User: The target is a bacterial ketosteroid isomerase-like protein.

Target sequence: MDDHITSIDEIMELERETCRRFQAGDVEFAMDQFVDNVVLLNPGSEILVGKEHERAALIEASKMKDLEMSWEPTEANVSASEDLAYVYGIIKIKTPDNVEMTEKYVTIWKKIDSKWKLALQIRNSNQ

Starting nanobody, numbered sequentially: EVQLVESGGGLVQAGGSLRLSCVASGIDEIFFFGAWYRQPPGNERDWVATILPFFTFYADSVKGRFTVSRDNAKNTLYLQMNSLEPEDTATYYCWDMIQKIWGQGTLVTVSS

Structure prediction before any mutation:
């Protein structure tokens, strides 16, 4: 009962903190949340496996001073057994040439060694 | 100094395809992110597509027909244009998102 609500709050805060840390240039905080073999389902891309794909992209994005990128979790749901969860939310982007876009996302989390780890990430373009 | 040179424009029949290239020179590193814009005759420059580390974005008018891509080894940005329409007639410009500079443009004419 209390563990279920605590898990929801923990995952929601992990999602928010990852965004704050990325905006402060701390890419490694996000990478610590992923399993090594995270599955990435990105718009217009084949399936990518491995967190190094995400690390490379985050490093490139962090070098673009005029790129504004943020995300906000909307809702997290946790399995009855407290070993699987999903979150969905919104990504907002403003490019250096002032193009504004919104995407939706889903993250799937697994509890591994008593820690929630991000196992699968889906991005869904509003385009 | 960084310079951008667009190429691949020309005359094409409606329904046809073209691939535009934008080659960047004077860059030491292999990171080329940018945008394509187009200026129809007698009109202002309109946004077409953008490529960023995580994202590709397209204007509504070109979604599903145009694809932006890059080749870091060649410092080149591409615009694949399929199912071309007369309304796609324009001078196409690339824009380097880091250096914030424009190329000189390449003319695309789509005839009926």
């Amino acid at each position: 009962m209390d563990d279920h609500i605590t898990s929801i709050d923990e995952i929601m805060e992990l999602e928010r903190e990852t965004c704050r840390r990325f905006q402060a240039g701390d890419v490694e905080f996000a990478m610590d949340q992923f399993v090594d073999n995270v599955v990435l389902l990105n718009p217009g891309s084949e399936i990518l496996v491995g967190k190094e794909h995400e690390r490379a992209a985050l490093i490139e994005a962090s070098k673009m001073k005029d790129l504004e990128m943020s995300w906000e979790p909307t809702e997290a749901n946790v399995s009855a057994s407290e070993d699987l969860a999903y979150v969905y939310g919104i990504i907002k982007i403003k490019t250096p040439d002032n193009v504004e876009m919104t995407e939706k996302y889903v993250t799937i989390w697994k509890k591994i060694d008593s820690k929630w780890k991000l196992a699968l990430q889906i991005r869904n373009s509003n385009q | 100094e960084v310079q951008l040179v667009e190429s691949g424009g020309g005359l094409v029949q409606a329904g046809g395809s073209l691939r535009l290239s934008c080659v960047a020179s004077g860059i030491d590193e292999i990171f080329f992110f940018g945008a394509w814009y187009r200026q129809p005759p007698g009109n202002e420059r309109d946004w077409v597509a953008t490529i960023l580390p995580f994202f590709t974005f397209y204007a509504d008018s070109v979604k599903g027909r145009f694809t932006v891509s890059r080749d870091n080894a060649k410092n080149t940005l591409y615009l694949q244009m399929n199912s071309l329409e007369p309304e796609d007639t324009a001078t196409y410009y690339c824009w380097d998102m880091i250096q914030k500079i424009w190329g000189q443009g390449t003319l695309v004419t789509v005839s009926s």

Expert: All structures and binding effects here are computed, not measured.

User: Is the mutant with binder phenylalanine 55 to leucine and tyrosine 58 to phenylalanine a poorer binder than the starting baseline?

Expert: Yes, it is predicted to be poorer. Phe55, in CDR2, lies against target Met69, Ile93, Glu103 and Arg123, while Tyr58 has no lasting contact. The mutant cannot be placed reliably, leaving the cause open.

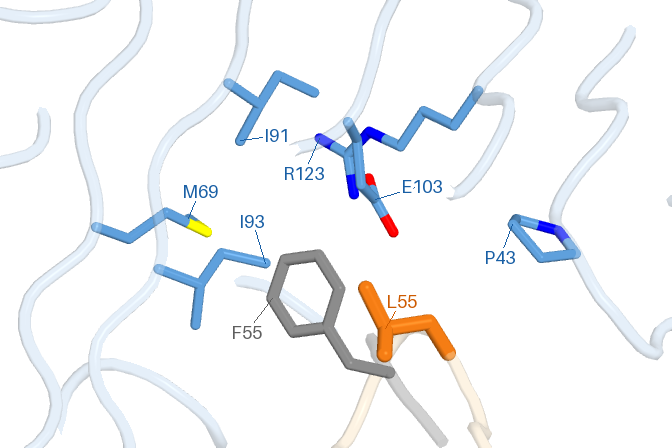
Phenylalanine 55 to leucine near target Met69, Ile93 and Arg123, with the old side chain gray, the new orange and target residues blue. Here and below, any dashes link polar atoms that lie close in one sampled model; some don't hold up in repeat predictions, and the text doesn't count them.

User: Tell me plainly whether phenylalanine 57 to leucine, with tyrosine 58 to phenylalanine, helps or harms.

Expert: It harms predicted binding. Phe57 covers target Ile93, Thr95 and Met101; leucine keeps only Met101, and Phe58 merely grazes the target. Reduced hydrophobic coverage may be responsible.

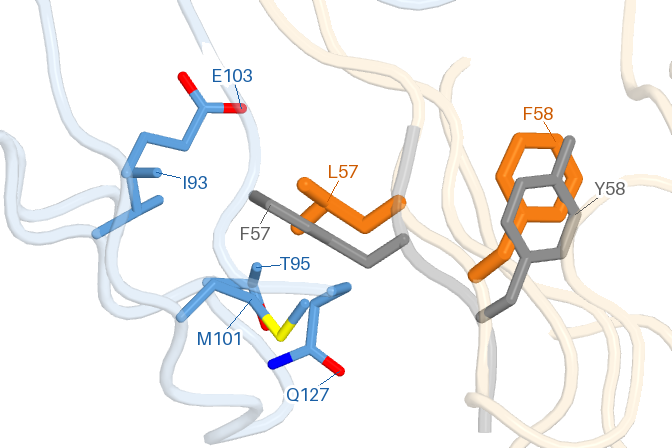
Phenylalanine 57 to leucine and tyrosine 58 to phenylalanine near target Ile93, Thr95 and Met101.

User: Would leucine 52 to phenylalanine outcompete the baseline?

Expert: No, it is expected to lose badly. Leu52 nestles against target Met64 and Thr95. No dependable binding arrangement emerges with phenylalanine, perhaps because its rigid ring does not fit.

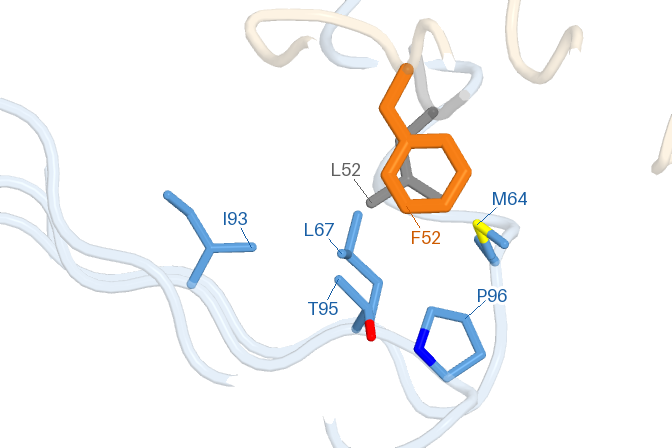
Leucine 52 to phenylalanine near target Met64 and Thr95.

User: How's binding affected by tryptophan 95 to histidine and methionine 97 to tryptophan, in CDR3?

Expert: Negatively, by prediction. Trp95 has no persistent contact, but Met97 rests on target Met64 and Pro96. The mutant's position is uncertain, and neither replacement can be singled out.

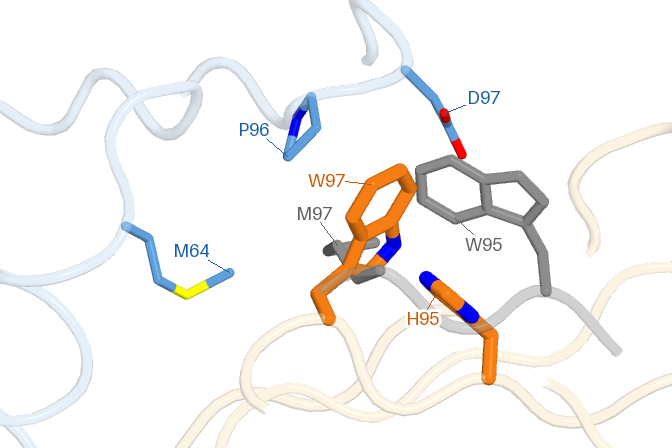
Tryptophan 95 to histidine and methionine 97 to tryptophan near target Met64, Pro96 and Asp97.

User: Do threonine 56 to serine and phenylalanine 57 to valine cost us anything?

Expert: Yes, much of the predicted binding. Thr56 has no stable contact to lose, so I suspect valine is too short to cover Phe57's patch, though no trustworthy complex emerges to check.

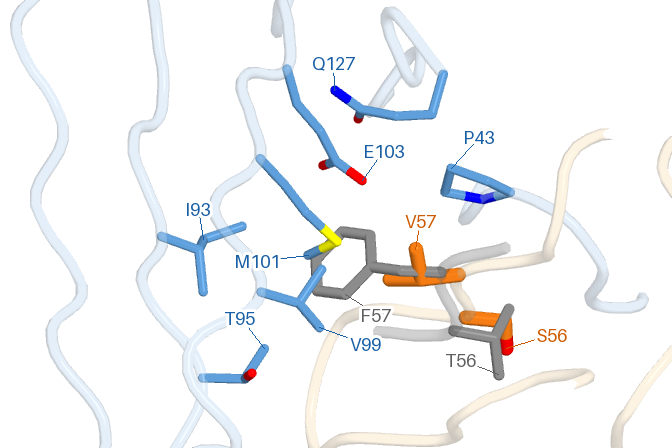
Threonine 56 to serine and phenylalanine 57 to valine near target Ile93, Thr95 and Met101.

User: Is the mutant with phenylalanine 55 to tyrosine and tryptophan 95 to asparagine a poorer binder?

Expert: Yes, far poorer in the predictions, with no settled placement. The added hydroxyl might crowd target Met69 and Ile93, or losing Trp95 might unsettle the nanobody itself.

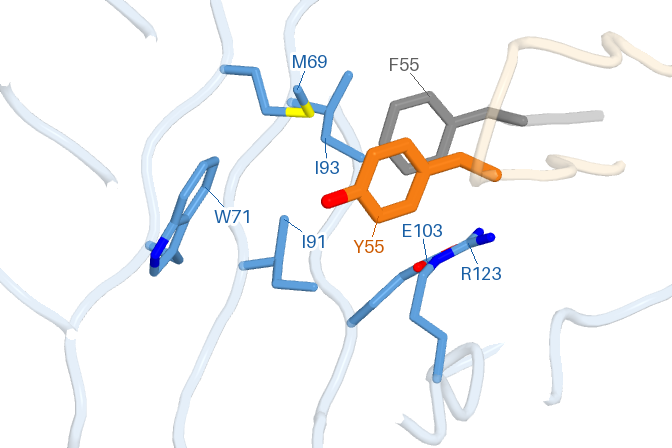
Phenylalanine 55 to tyrosine near target Met69, Ile93, Glu103 and Arg123.

User: Does phenylalanine 31 to arginine, with tyrosine 58 to asparagine, help or harm?

Expert: It helps predicted binding, and this mutant becomes the baseline. In CDR1, Phe31 simply leans on target Glu60; arginine adds a salt bridge. Asn58 brushes target Gln127, and Leu52 shifts from target Thr95 to Leu67. Charge pairing plausibly contributes, but neither replacement is tested alone.

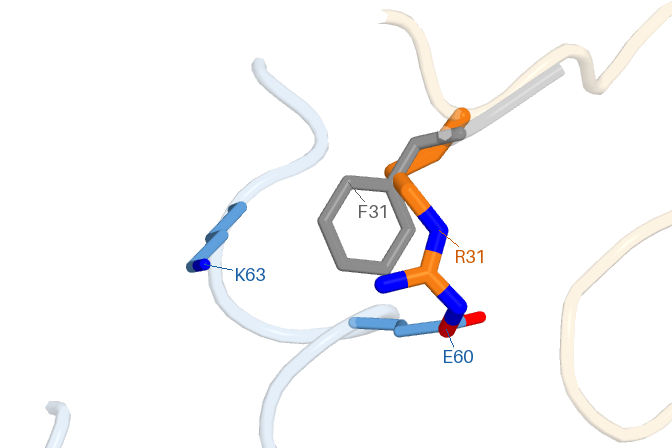
Phenylalanine 31 to arginine near target Glu60 and Lys63.

User: Would threonine 50 to asparagine with leucine 52 to lysine outcompete the new baseline?

Expert: No, it is predicted to lose heavily, with no clear binding mode. Thr50 only skims target Thr95 and Val99, while Leu52 meets target Leu67. A charge in that greasy spot is probably unwelcome.

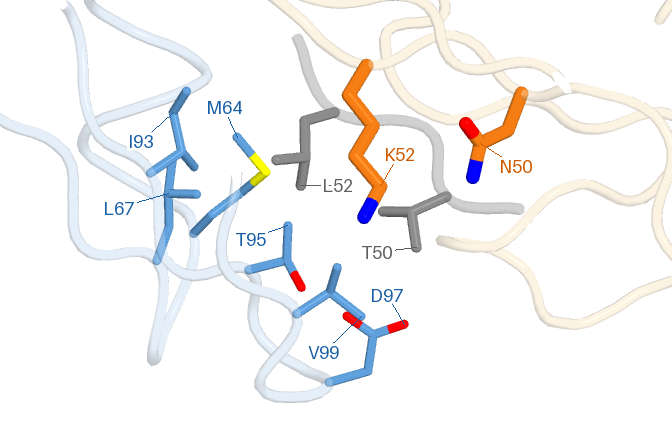
Threonine 50 to asparagine and leucine 52 to lysine near target Leu67, Thr95 and Val99.

User: How's binding affected by phenylalanine 54 to leucine and phenylalanine 57 to tyrosine?

Expert: Negatively, as modelled. Leu54 keeps target Ala57, Leu58 and the backbone hydrogen bond to Arg123, but loses Glu54, Ala61 and Met69. Tyr57 adds a hydrogen bond to target Glu103, which may not offset the lost packing.

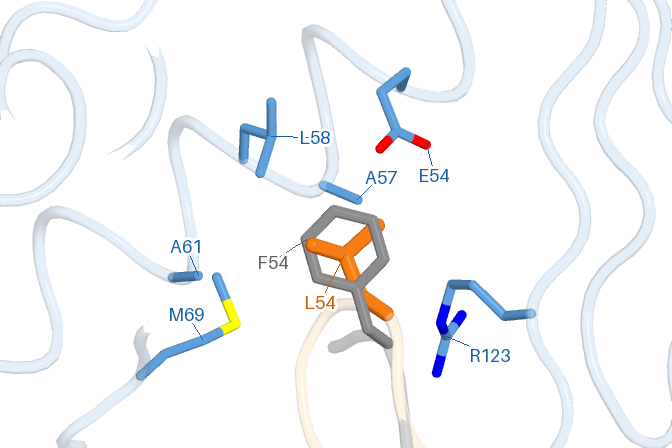
Phenylalanine 54 to leucine near target Ala57, Leu58, Ala61 and Met69.

User: Does threonine 56 to lysine cost us anything?

Expert: No, predicted binding holds about level. Neither side chain engages the target steadily, which probably explains the tolerance. The baseline keeps threonine.

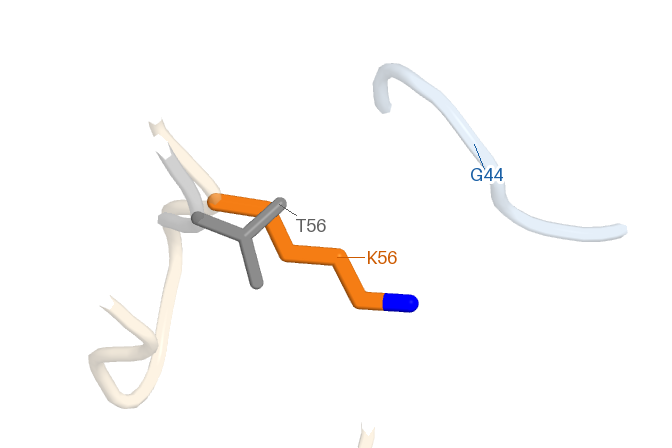
Threonine 56 to lysine near target Gly44.

User: Is the mutant with phenylalanine 54 to aspartate and phenylalanine 55 to serine a poorer binder?

Expert: No, it is predicted to be better, and becomes the baseline. The rings' hydrophobic contacts give way to polar ones. Asp54 forms a salt bridge with target Arg123, despite the like charge of target Glu54 nearby, and Ser55 hydrogen-bonds to target Glu103 and Arg123. Thr56's backbone now bonds to target Ser125, and Leu52 moves onto target Ile93. Together, the small side chains seem to let CDR2 reseat against this charged patch.

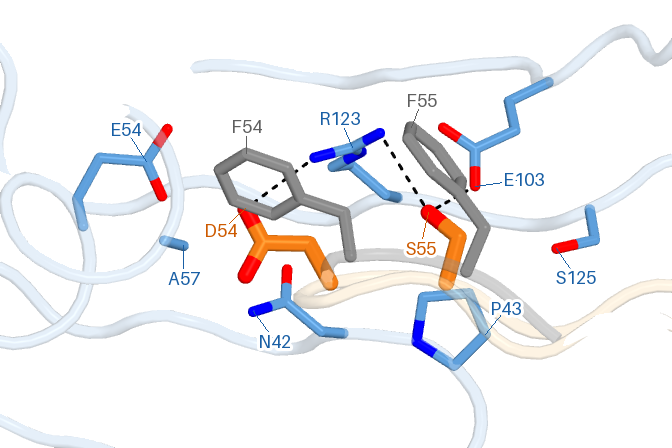
Phenylalanine 54 to aspartate and phenylalanine 55 to serine near target Glu54, Glu103 and Arg123.

User: Plainly, does phenylalanine 33 to leucine, with isoleucine 98 to arginine, help or harm?

Expert: It harms predicted binding greatly. Leu33 still touches target Met64, and position 98 trades a glancing Met64 contact for a salt bridge with target Glu60. These contacts don't explain the drop.

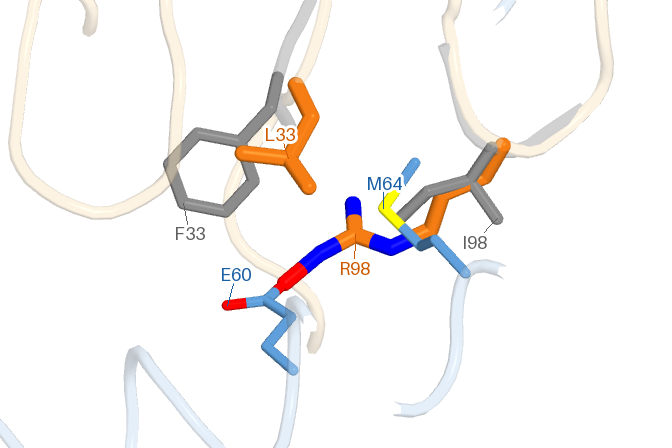
Phenylalanine 33 to leucine and isoleucine 98 to arginine near target Glu60 and Met64.

User: Would proline 53 to asparagine with tryptophan 95 to serine outcompete the baseline?

Expert: No, it is expected to fall far behind, and its placement is unresolved. Pro53 sits on target Ala57, and Trp95 now lies against target Pro96 and Asp97. Losing either proline's rigidity or tryptophan's broad surface could matter.

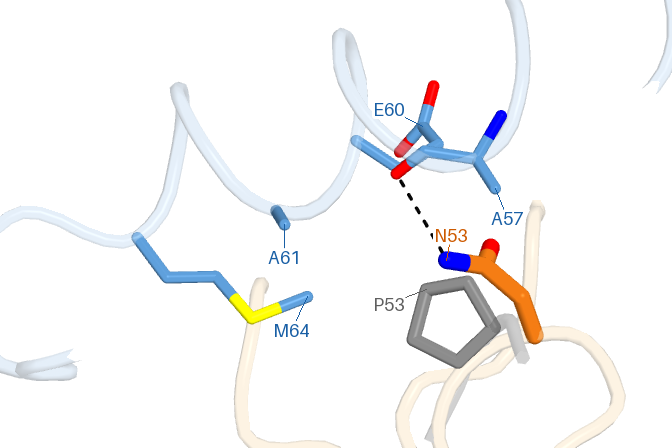
Proline 53 to asparagine near target Ala57, Glu60, Ala61 and Met64.

User: How's binding affected by aspartate 54 to tyrosine and phenylalanine 57 to threonine?

Expert: Negatively, in the model. Tyr54 touches target Asn42, Pro43 and Arg123 but cannot form the salt bridge. Thr57 hydrogen-bonds to target Gln127 yet gives up Ile93, Glu103 and Ser125. Either loss could contribute.

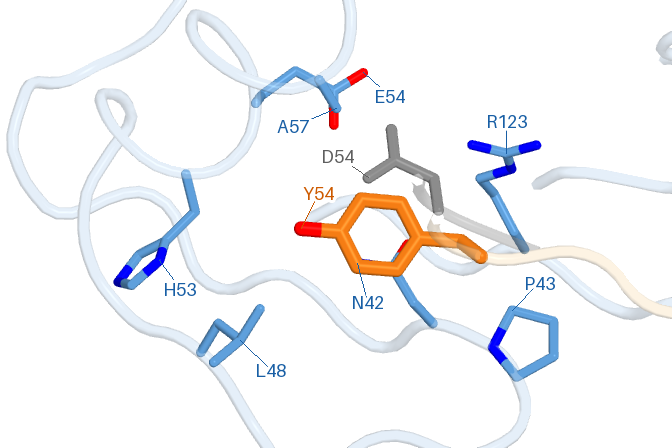
Aspartate 54 to tyrosine near target Asn42, Pro43 and Arg123.

User: Does proline 53 to phenylalanine cost us anything?

Expert: Yes, the predicted loss is large. The ring extends contact from target Ala57 to Glu60 and Ala61, but neighboring Asp54 loses its salt bridge with target Arg123. Proline probably holds the loop in shape for that pairing.

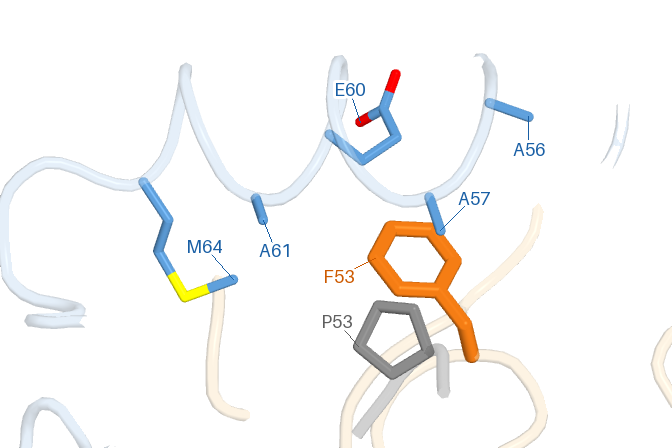
Proline 53 to phenylalanine near target Ala57, Glu60 and Ala61.

User: Is the phenylalanine 57 to tyrosine mutant a poorer binder?

Expert: No, it is predicted to be better, and is carried forward. The ring leaves target Ile93 but keeps Met101, Glu103, Ser125 and Gln127. Tyrosine hydrogen-bonds to target Glu103 and Arg123, taking over from Ser55, which moves against target Pro43. Its earlier setback may therefore reflect the accompanying Leu54 or the different loop around it.

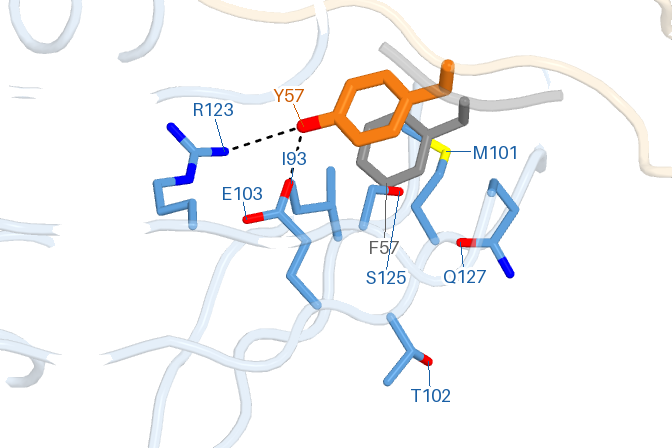
Phenylalanine 57 to tyrosine near target Met101, Glu103 and Arg123.

User: Which design is best overall?

Expert: That last mutant, predicted to bind far better than the start. It carries Arg31, Asp54, Ser55, Tyr57 and Asn58.

Final sequence: EVQLVESGGGLVQAGGSLRLSCVASGIDEIRFFGAWYRQPPGNERDWVATILPDSTYNADSVKGRFTVSRDNAKNTLYLQMNSLEPEDTATYYCWDMIQKIWGQGTLVTVSS

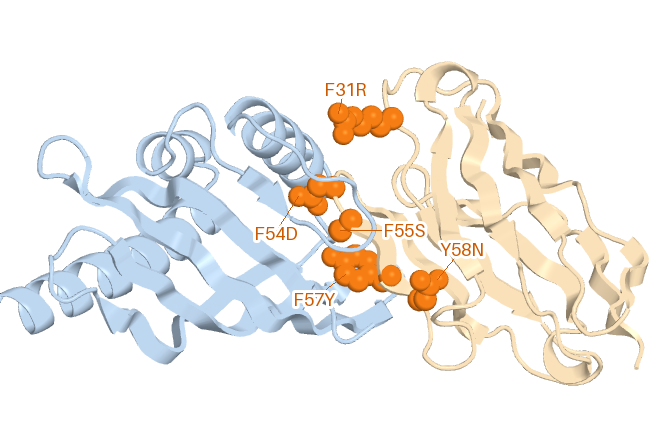
The final complex, with the target pale blue, the binder pale orange and side chains differing from the start as orange spheres.

User: What does this target want from a binder?

Expert: The predictions favor a CDR2 with leucine at 52 against target Ile93, proline at 53 against the target helix, and a small polar pair, Asp54 and Ser55, with the aspartate meeting target Arg123. Position 57 does best with tyrosine, which covers target Met101 while bonding to Glu103 and Arg123.

Around that loop, they favor keeping hydrophobic Phe33 and Met97 on target Met64, Trp95 on target Pro96, framework Tyr37 bonded to target Asp97, and Lys100 paired with target Asp66. Arg31 and Asn58 arrive as a favorable pair, though neither is a clear contact in the final complex. Position 56 tolerates lysine.

They disfavor phenylalanine at 52 or 53 and, from paired replacements only, lysine at 52 or smaller side chains at 57. An added contact, even a salt bridge, does not guarantee better predicted binding.